Designing a minibinder for a nucleoside diphosphate kinase

The starting design was an 89-residue helical minibinder that rested its fourth helix and C-terminal tail against nucleoside diphosphate kinase from Candidatus Pelagibacteraceae.

Target sequence: MSKVEQTLSIIKPDAVERNLVEQIKEIFVRNNLIIKNTKKIILSKDEAAEFYKVHQSKPFYDRLCSYLSSGPIVVMILEGKSAILENRRIMGATDPKNAEPNTIRKLYGLSIDKNSVHGSDSVDNAKKEINFFFKN

Starting binder: SEEEMRRFEEIFEKAAKSPIPDLDSIRRVSLSILQNEDREEAQKRYRELERRLERVLRRGGSEEQKKKREDLLSLVMMIMYASLMGEDL

In silico complex, binder last:
């Protein structure tokens, strides 16, 4: 039997600065995801580096860290049936150029860097990312 | 193939020198190179492509040109990684 699942959601600086937070939250709710916790924060570059640690050997690592720490973000725990997969479907492809119609990234994404949202991509990463922001 | 890799390297160099890089051509050719049912082979092609482009970075030029090549490399590798791994960034 499917059980209630949690995933981490981040509304990135590009969407926060364009005042899209409430519109994006509405999309989650309309797709049967419950917003359990939410907070607005600014990460230091070192904190972004820890969040993205799995990518530290990649040539785009500094790019990711600099962007995530470049302004206010809104972090949330989303809860629902198959929440990880459902959130990823709702977000659309990481590159907005390839995002399907009616996804967050198709509606609001500006570029692969400024793609509006982040969502956990596996159960293990969801646990780590939630603990990073909410449990410590 | 070697021909695809060499063609991509040439497109990358041209884009790095252009004031308006043709990202659509870069995206299209990179996806063609990485298209493979075997994930290990696709990852091998990704690493080989990265190695080739890093060589292009070290070719001379002004500080501005070097920075532009570095920025383009990070962007291209990010696009390819997102397509290859299906991971969210």
């Amino acid at each position: 039997m499917s059980k209630v699942e949690q995933t981490l959601s981040i509304i990135k600086p590009d969407a926060v600065e364009r005042n899209l937070v409430e519109q994006i939250k509405e999309i989650f709710v309309r797709n049967n995801l419950i917003i359990k916790n939410t907070k607005k924060i600014i990460l230091s570059k070192d904190e972004a580096a820890e969040f993205y640690k799995v990518h530290q050997s990649k040539p785009f690592y500094d790019r990711l860290c600099s962007y995530l720490s470049s302004g206010p973000i809104v972090v949330m725990i989303l809860e629902g049936k198959s929440a990880i997969l459902e959130n990823r479907r709702i977000m659309g492809a990481t590159d907005p150029k390839n995002a399907e119609p009616n996804t967050i990234r198709k509606l609001y994404g500006l570029s692969i860097d400024k793609n509006s949202v982040h969502g956990s991509d596996s159960v293990d990463n969801a646990k780590k990312e939630i603990n990073f922001f909410f449990k410590n | 193939s070697e021909e695809e890799m060499r063609r991509f390297e040439e497109i990358f160099e041209k884009a790095a020198k252009s004031p308006i890089p043709d990202l659509d051509s870069i995206r299209r050719v990179s996806l063609s190179i990485l298209q493979n049912e075997d994930r290990e082979e696709a990852q091998k092609r990704y690493r080989e492509l990265e190695r080739r482009l890093e060589r292009v970075l070290r070719r001379g030029g002004s500080e501005e040109q070097k920075k532009k090549r570095e920025d383009l490399l990070s962007l291209v590798m990010m696009i390819m990684y997102a397509s290859l791994m299906g991971e969210d960034l």

All structures and outcomes here were computed by a structure prediction model, and no binding was measured in an experiment.

On the binder's fourth helix, M77, M78, I79 and Y81 covered a largely hydrophobic patch around target P59, F60, L64 and I112. In the tail, L89 lay against the same patch, while D88 paired with target R105. Binder D24, R27 and D71 formed salt bridges with target K97, D95 and R63, respectively. Each step altered the incumbent, the best binder so far.

The first step, D to E at position 24 in helix 2 and D to A at position 71 in helix 4, ranked lower than the start. E24 kept the salt bridge to target K97, but A71 held target R63 only through its backbone. The missing charge pair was the likelier cost.

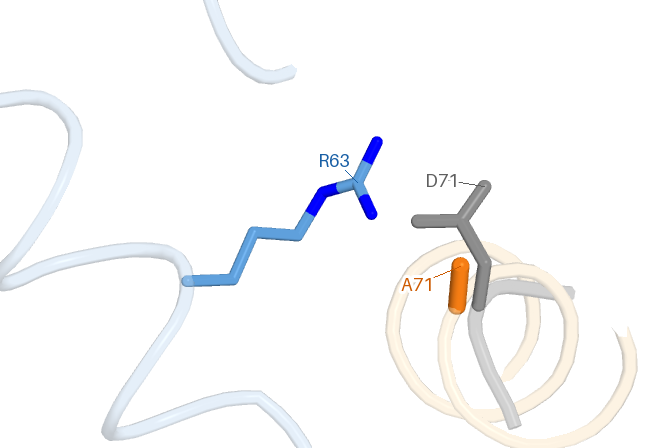
D to A at position 71 beside target R63, with the old side chain gray, the new one orange and target residues blue. In every panel, a dashed line is a polar contact in that particular model; the description keeps to bonds found in a majority of the models.

Next came L to H at position 75 in helix 4 and L to M at position 89, which ranked lower. H75 gained a hydrogen bond to target R63, but M89 lost leucine's contacts with target H55 and T94. Unbranched methionine may have filled that pocket less well.

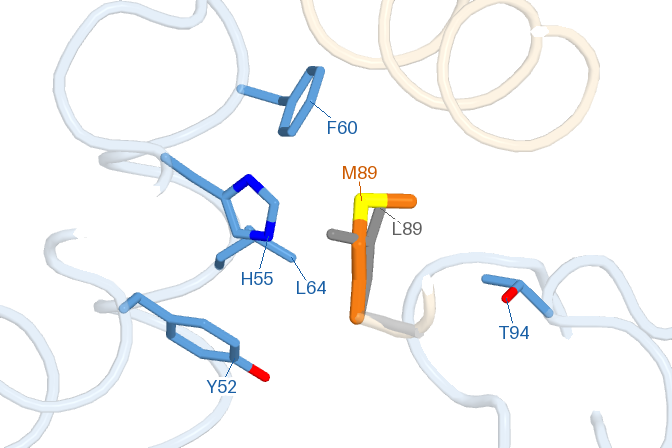
L to M at position 89, with target Y52, H55, F60, L64 and T94.

Combining I to L at position 79 with E to I at position 87 in the tail lowered the ranking. L79 still met target I112 and added D95. I87 removed a charge close to target D121, but also lost a backbone hydrogen bond to target T94, perhaps outweighing that relief.

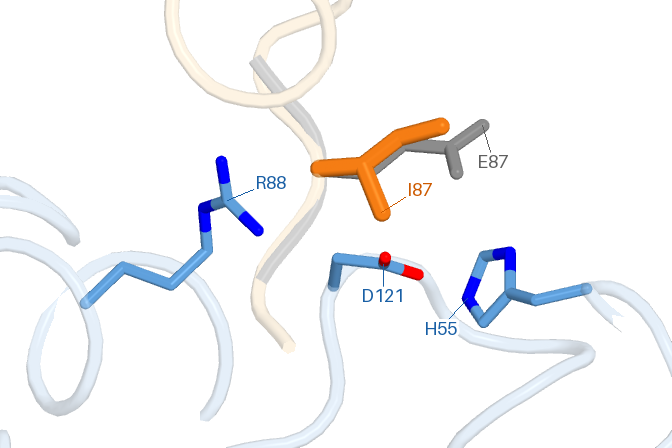
E to I at position 87, with target H55, R88 and D121.

A single substitution, D to E at position 88, ranked higher and became the incumbent. Aspartate had paired with target R105 and hydrogen-bonded to H118 and G119. Glutamate gave up those hydrogen bonds but bridged both R88 and R105 of the target, and its backbone gained a bond to target H55. Its extra methylene probably let one carboxylate reach both arginines.

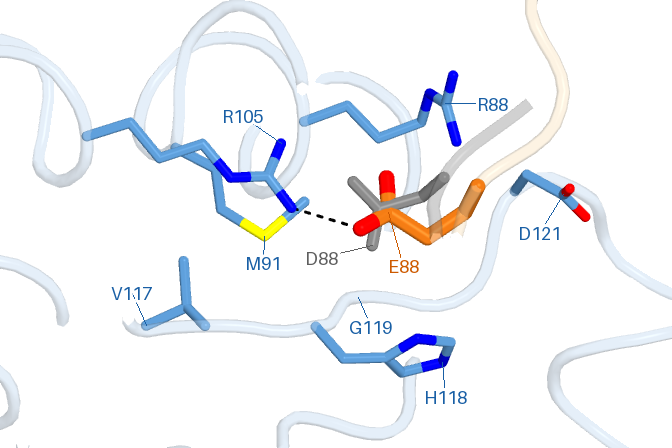
D to E at position 88, with target R88, R105, H118, G119 and D121.

With R to Y at position 27 in helix 2 and M to L at position 78, the design ranked far lower. Y27 lost the salt bridge to target D95 and found no lasting partner. The shorter L78 kept target F60 and I112 but no longer reached L64. Either loss could have mattered.

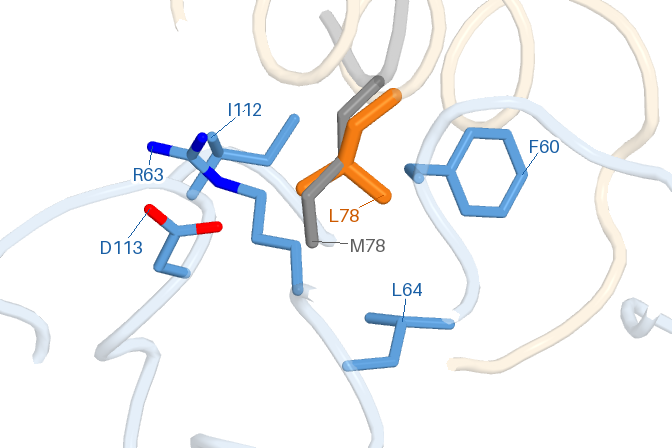
M to L at position 78, with target F60, L64 and I112.

On its own, E to Q at position 87 ranked lower. Both side chains only grazed the target, and although binder E50 left target P59, other contacts appeared. The contacts offered no clear explanation.

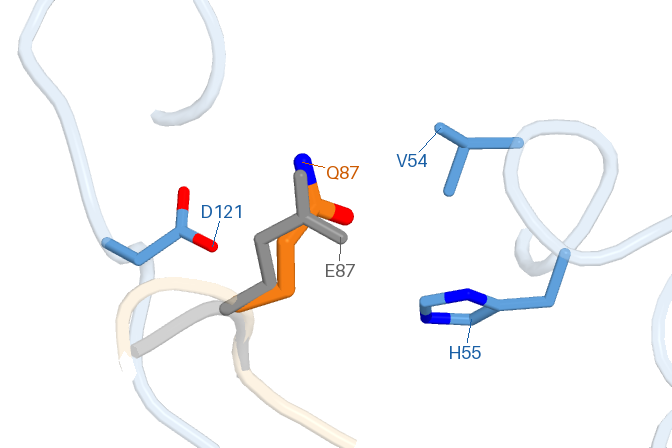
E to Q at position 87, with target V54, H55 and D121.

The following step, L to V at position 75 and L to K at position 89, ranked far lower, and the binder could not be placed reliably. L75 had leaned on target R63, and L89 had sat among target H55, F60, L64 and T94. A charge in that pocket was plausibly costly, though valine may have contributed.

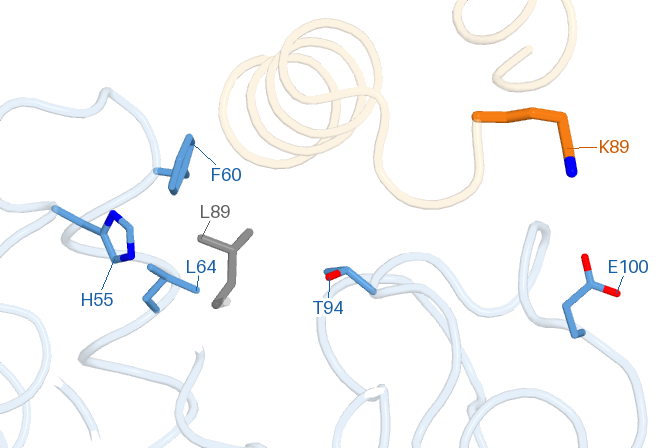
L to K at position 89, overlaid on the earlier design's pose, with target H55, F60, L64 and T94.

Substituting E to Y at position 87 gave a design that ranked far lower. Tyrosine, like glutamate, hardly engaged the target, and binder L75 lost its contact with target R63. The ring may have disturbed the tail, but the contacts did not account for so large a drop.

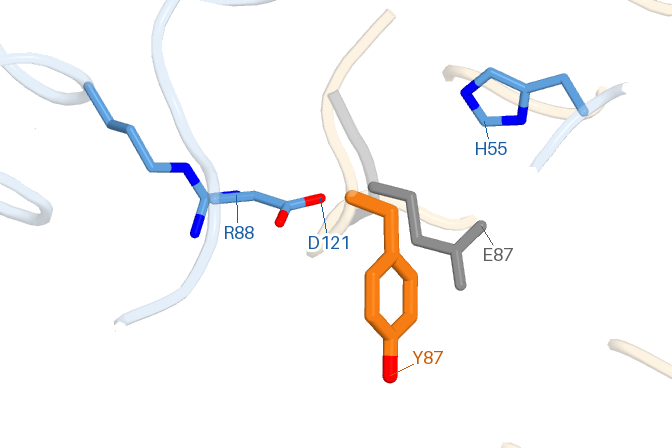
E to Y at position 87, with target H55, R88 and D121.

Together, E to L at position 87 and E to K at position 88 ranked far lower, with no dependable binding arrangement. E88 had paired with target R88 and R105, so a lysine there would be expected to turn attraction into repulsion.

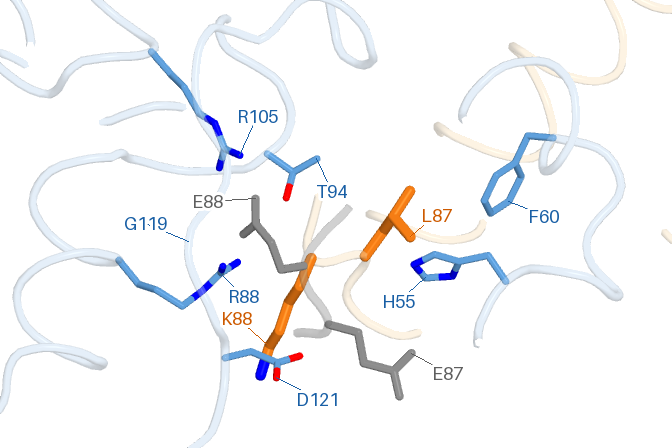
E to L at position 87 and E to K at position 88, with target H55, R88, R105 and D121.

The pair I to M at position 79 and L to I at position 89 ranked about level, so the incumbent stayed. M79 still touched target I112, and I89 preserved leucine's packing and its backbone bond to target Y52. Both sites apparently tolerated these hydrophobic alternatives.

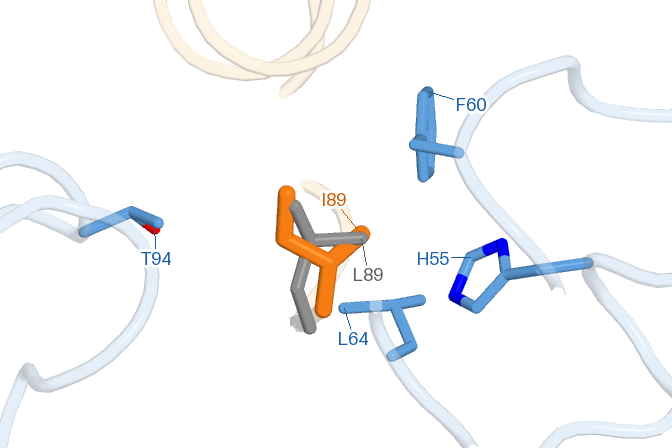
L to I at position 89, with target H55, F60, L64 and T94.

After E to Y at position 50 in helix 3 and E to D at position 88, the ranking was essentially unchanged, and neither was kept. Y50 lay against target P59 as glutamate had, while D88 lost the bridge to target R88. Since aspartate had earlier ranked below glutamate, tyrosine may have compensated, aromatic rings being good partners for proline.

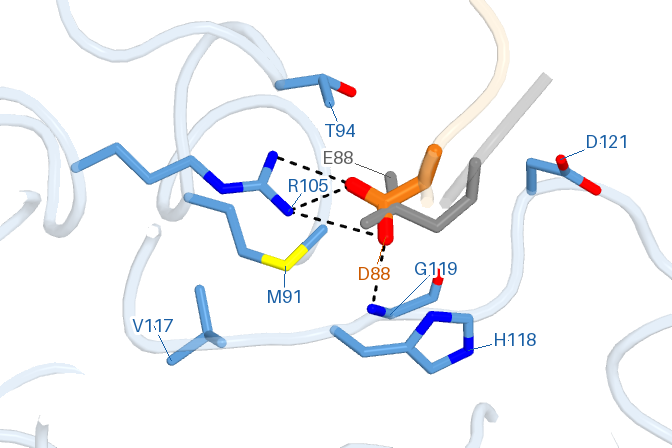
E to D at position 88, with target R105, H118 and G119.

Then L to A at position 49 in helix 3, with E to Q at position 87, ranked higher, and both entered the incumbent. Q87 now rested on target H55, as did binder Y81, and binder L73 met target P59. Q87 alone had ranked lower on the same background, so A49 appeared to make the difference. Position 49 had no lasting target contact before or after, suggesting an indirect effect, perhaps on how the helices settled.

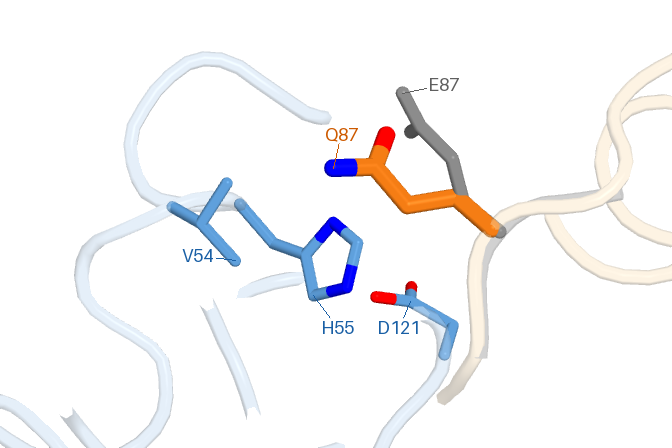
E to Q at position 87, shown beside target V54, H55 and D121.

Against this incumbent, L to M at position 75 with E to K at position 88 ranked far lower. M75 stayed on target R63. K88 found target D121 but forfeited both arginine bridges and its backbone hydrogen bonds, and binder G86 lost its bond to target R88. One new charge pair seemingly could not replace that network.

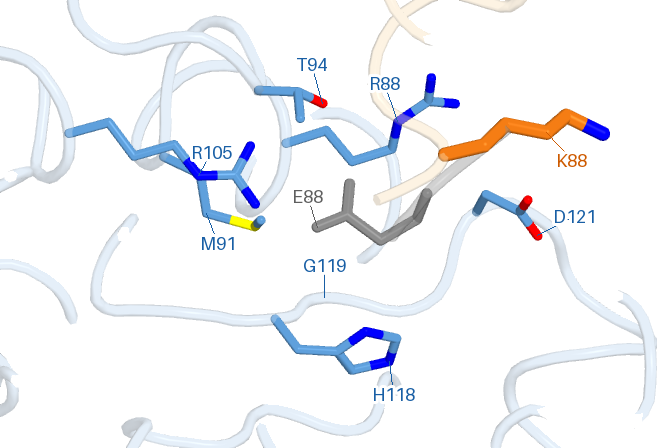
E to K at position 88, with target R88, R105 and D121.

A step joining E to L at position 50 and E to D at position 88 ranked lower. L50 maintained the contact with target P59, while D88 again reached target R105 but not R88. The shorter acid was the more likely cause.

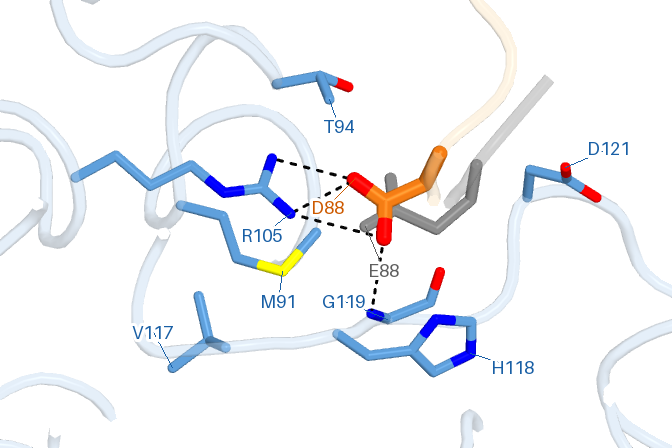
E to D at position 88, beside target R105, H118, G119 and D121.

The design carrying D to M at position 24 and L to V at position 89 ranked lower. M24 traded a salt bridge with target K97 for simple packing, and the smaller V89 fell short of target T94. Their effects could not be separated.

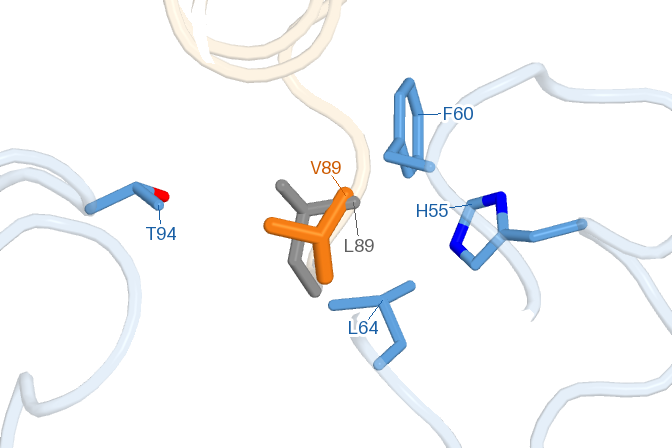
L to V at position 89, with target H55, F60, L64 and T94.

Making L to F at position 73 in helix 4 and M to Y at position 85 in the tail raised the ranking, and both were carried forward. F73 lay on target P59 as leucine had, possibly offering the proline a broader face. Neither residue at 85 held a lasting target contact, though an indirect contribution could not be excluded.

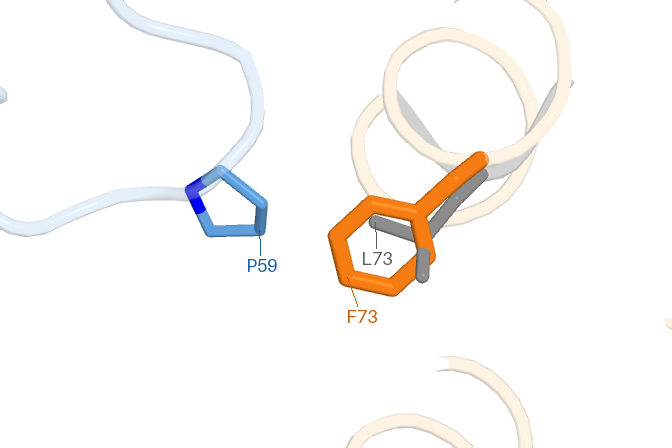
L to F at position 73, with target P59.

With M to L at position 77 and L to R at position 89, the design ranked far lower. L77 remained on target P59. R89 made new hydrogen bonds but left target Y52, H55 and F60 and brought its charge near target K12, while neighbouring binder E88 lost its backbone bonds. Arginine probably pulled the tail out of position.

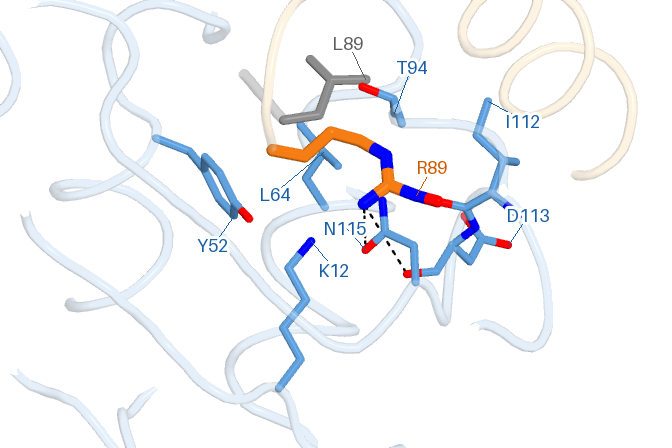
L to R at position 89, with target K12, Y52, L64, I112 and D113.

The best design overall carried A49, F73, Y85, Q87 and E88. It ranked far higher than the start, and its interface was predicted with confidence.

Final binder: SEEEMRRFEEIFEKAAKSPIPDLDSIRRVSLSILQNEDREEAQKRYREAERRLERVLRRGGSEEQKKKREDLFSLVMMIMYASLYGQEL

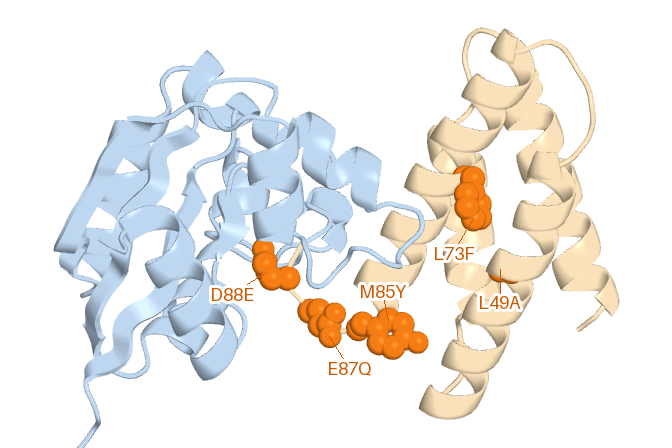
The final complex, with the target pale blue, the binder pale orange and side chains that differ from the start as orange spheres.

The predictions favored a binder anchored by its tail and fourth helix. Position 88 called for an acid, preferably glutamate, which spanned target R88 and R105. Position 89 suited leucine or isoleucine, fitted among target H55, F60, L64 and T94. Along the helix, the favored design laid F73 and M77 on target P59, and M78, I79 and Y81 across the patch around target F60 and I112. It also retained D24, R27 and D71 opposite complementary target charges.

The clearest thing to avoid was a positive charge at binder position 88 or 89, since every such design ranked far lower, although each carried a second substitution. Designs that gave up an outlying salt bridge also ranked lower, with the same caveat. Tyrosine was disfavored at position 87, and glutamine there was favored only alongside A49, so even residues with little target contact shaped the predicted binding.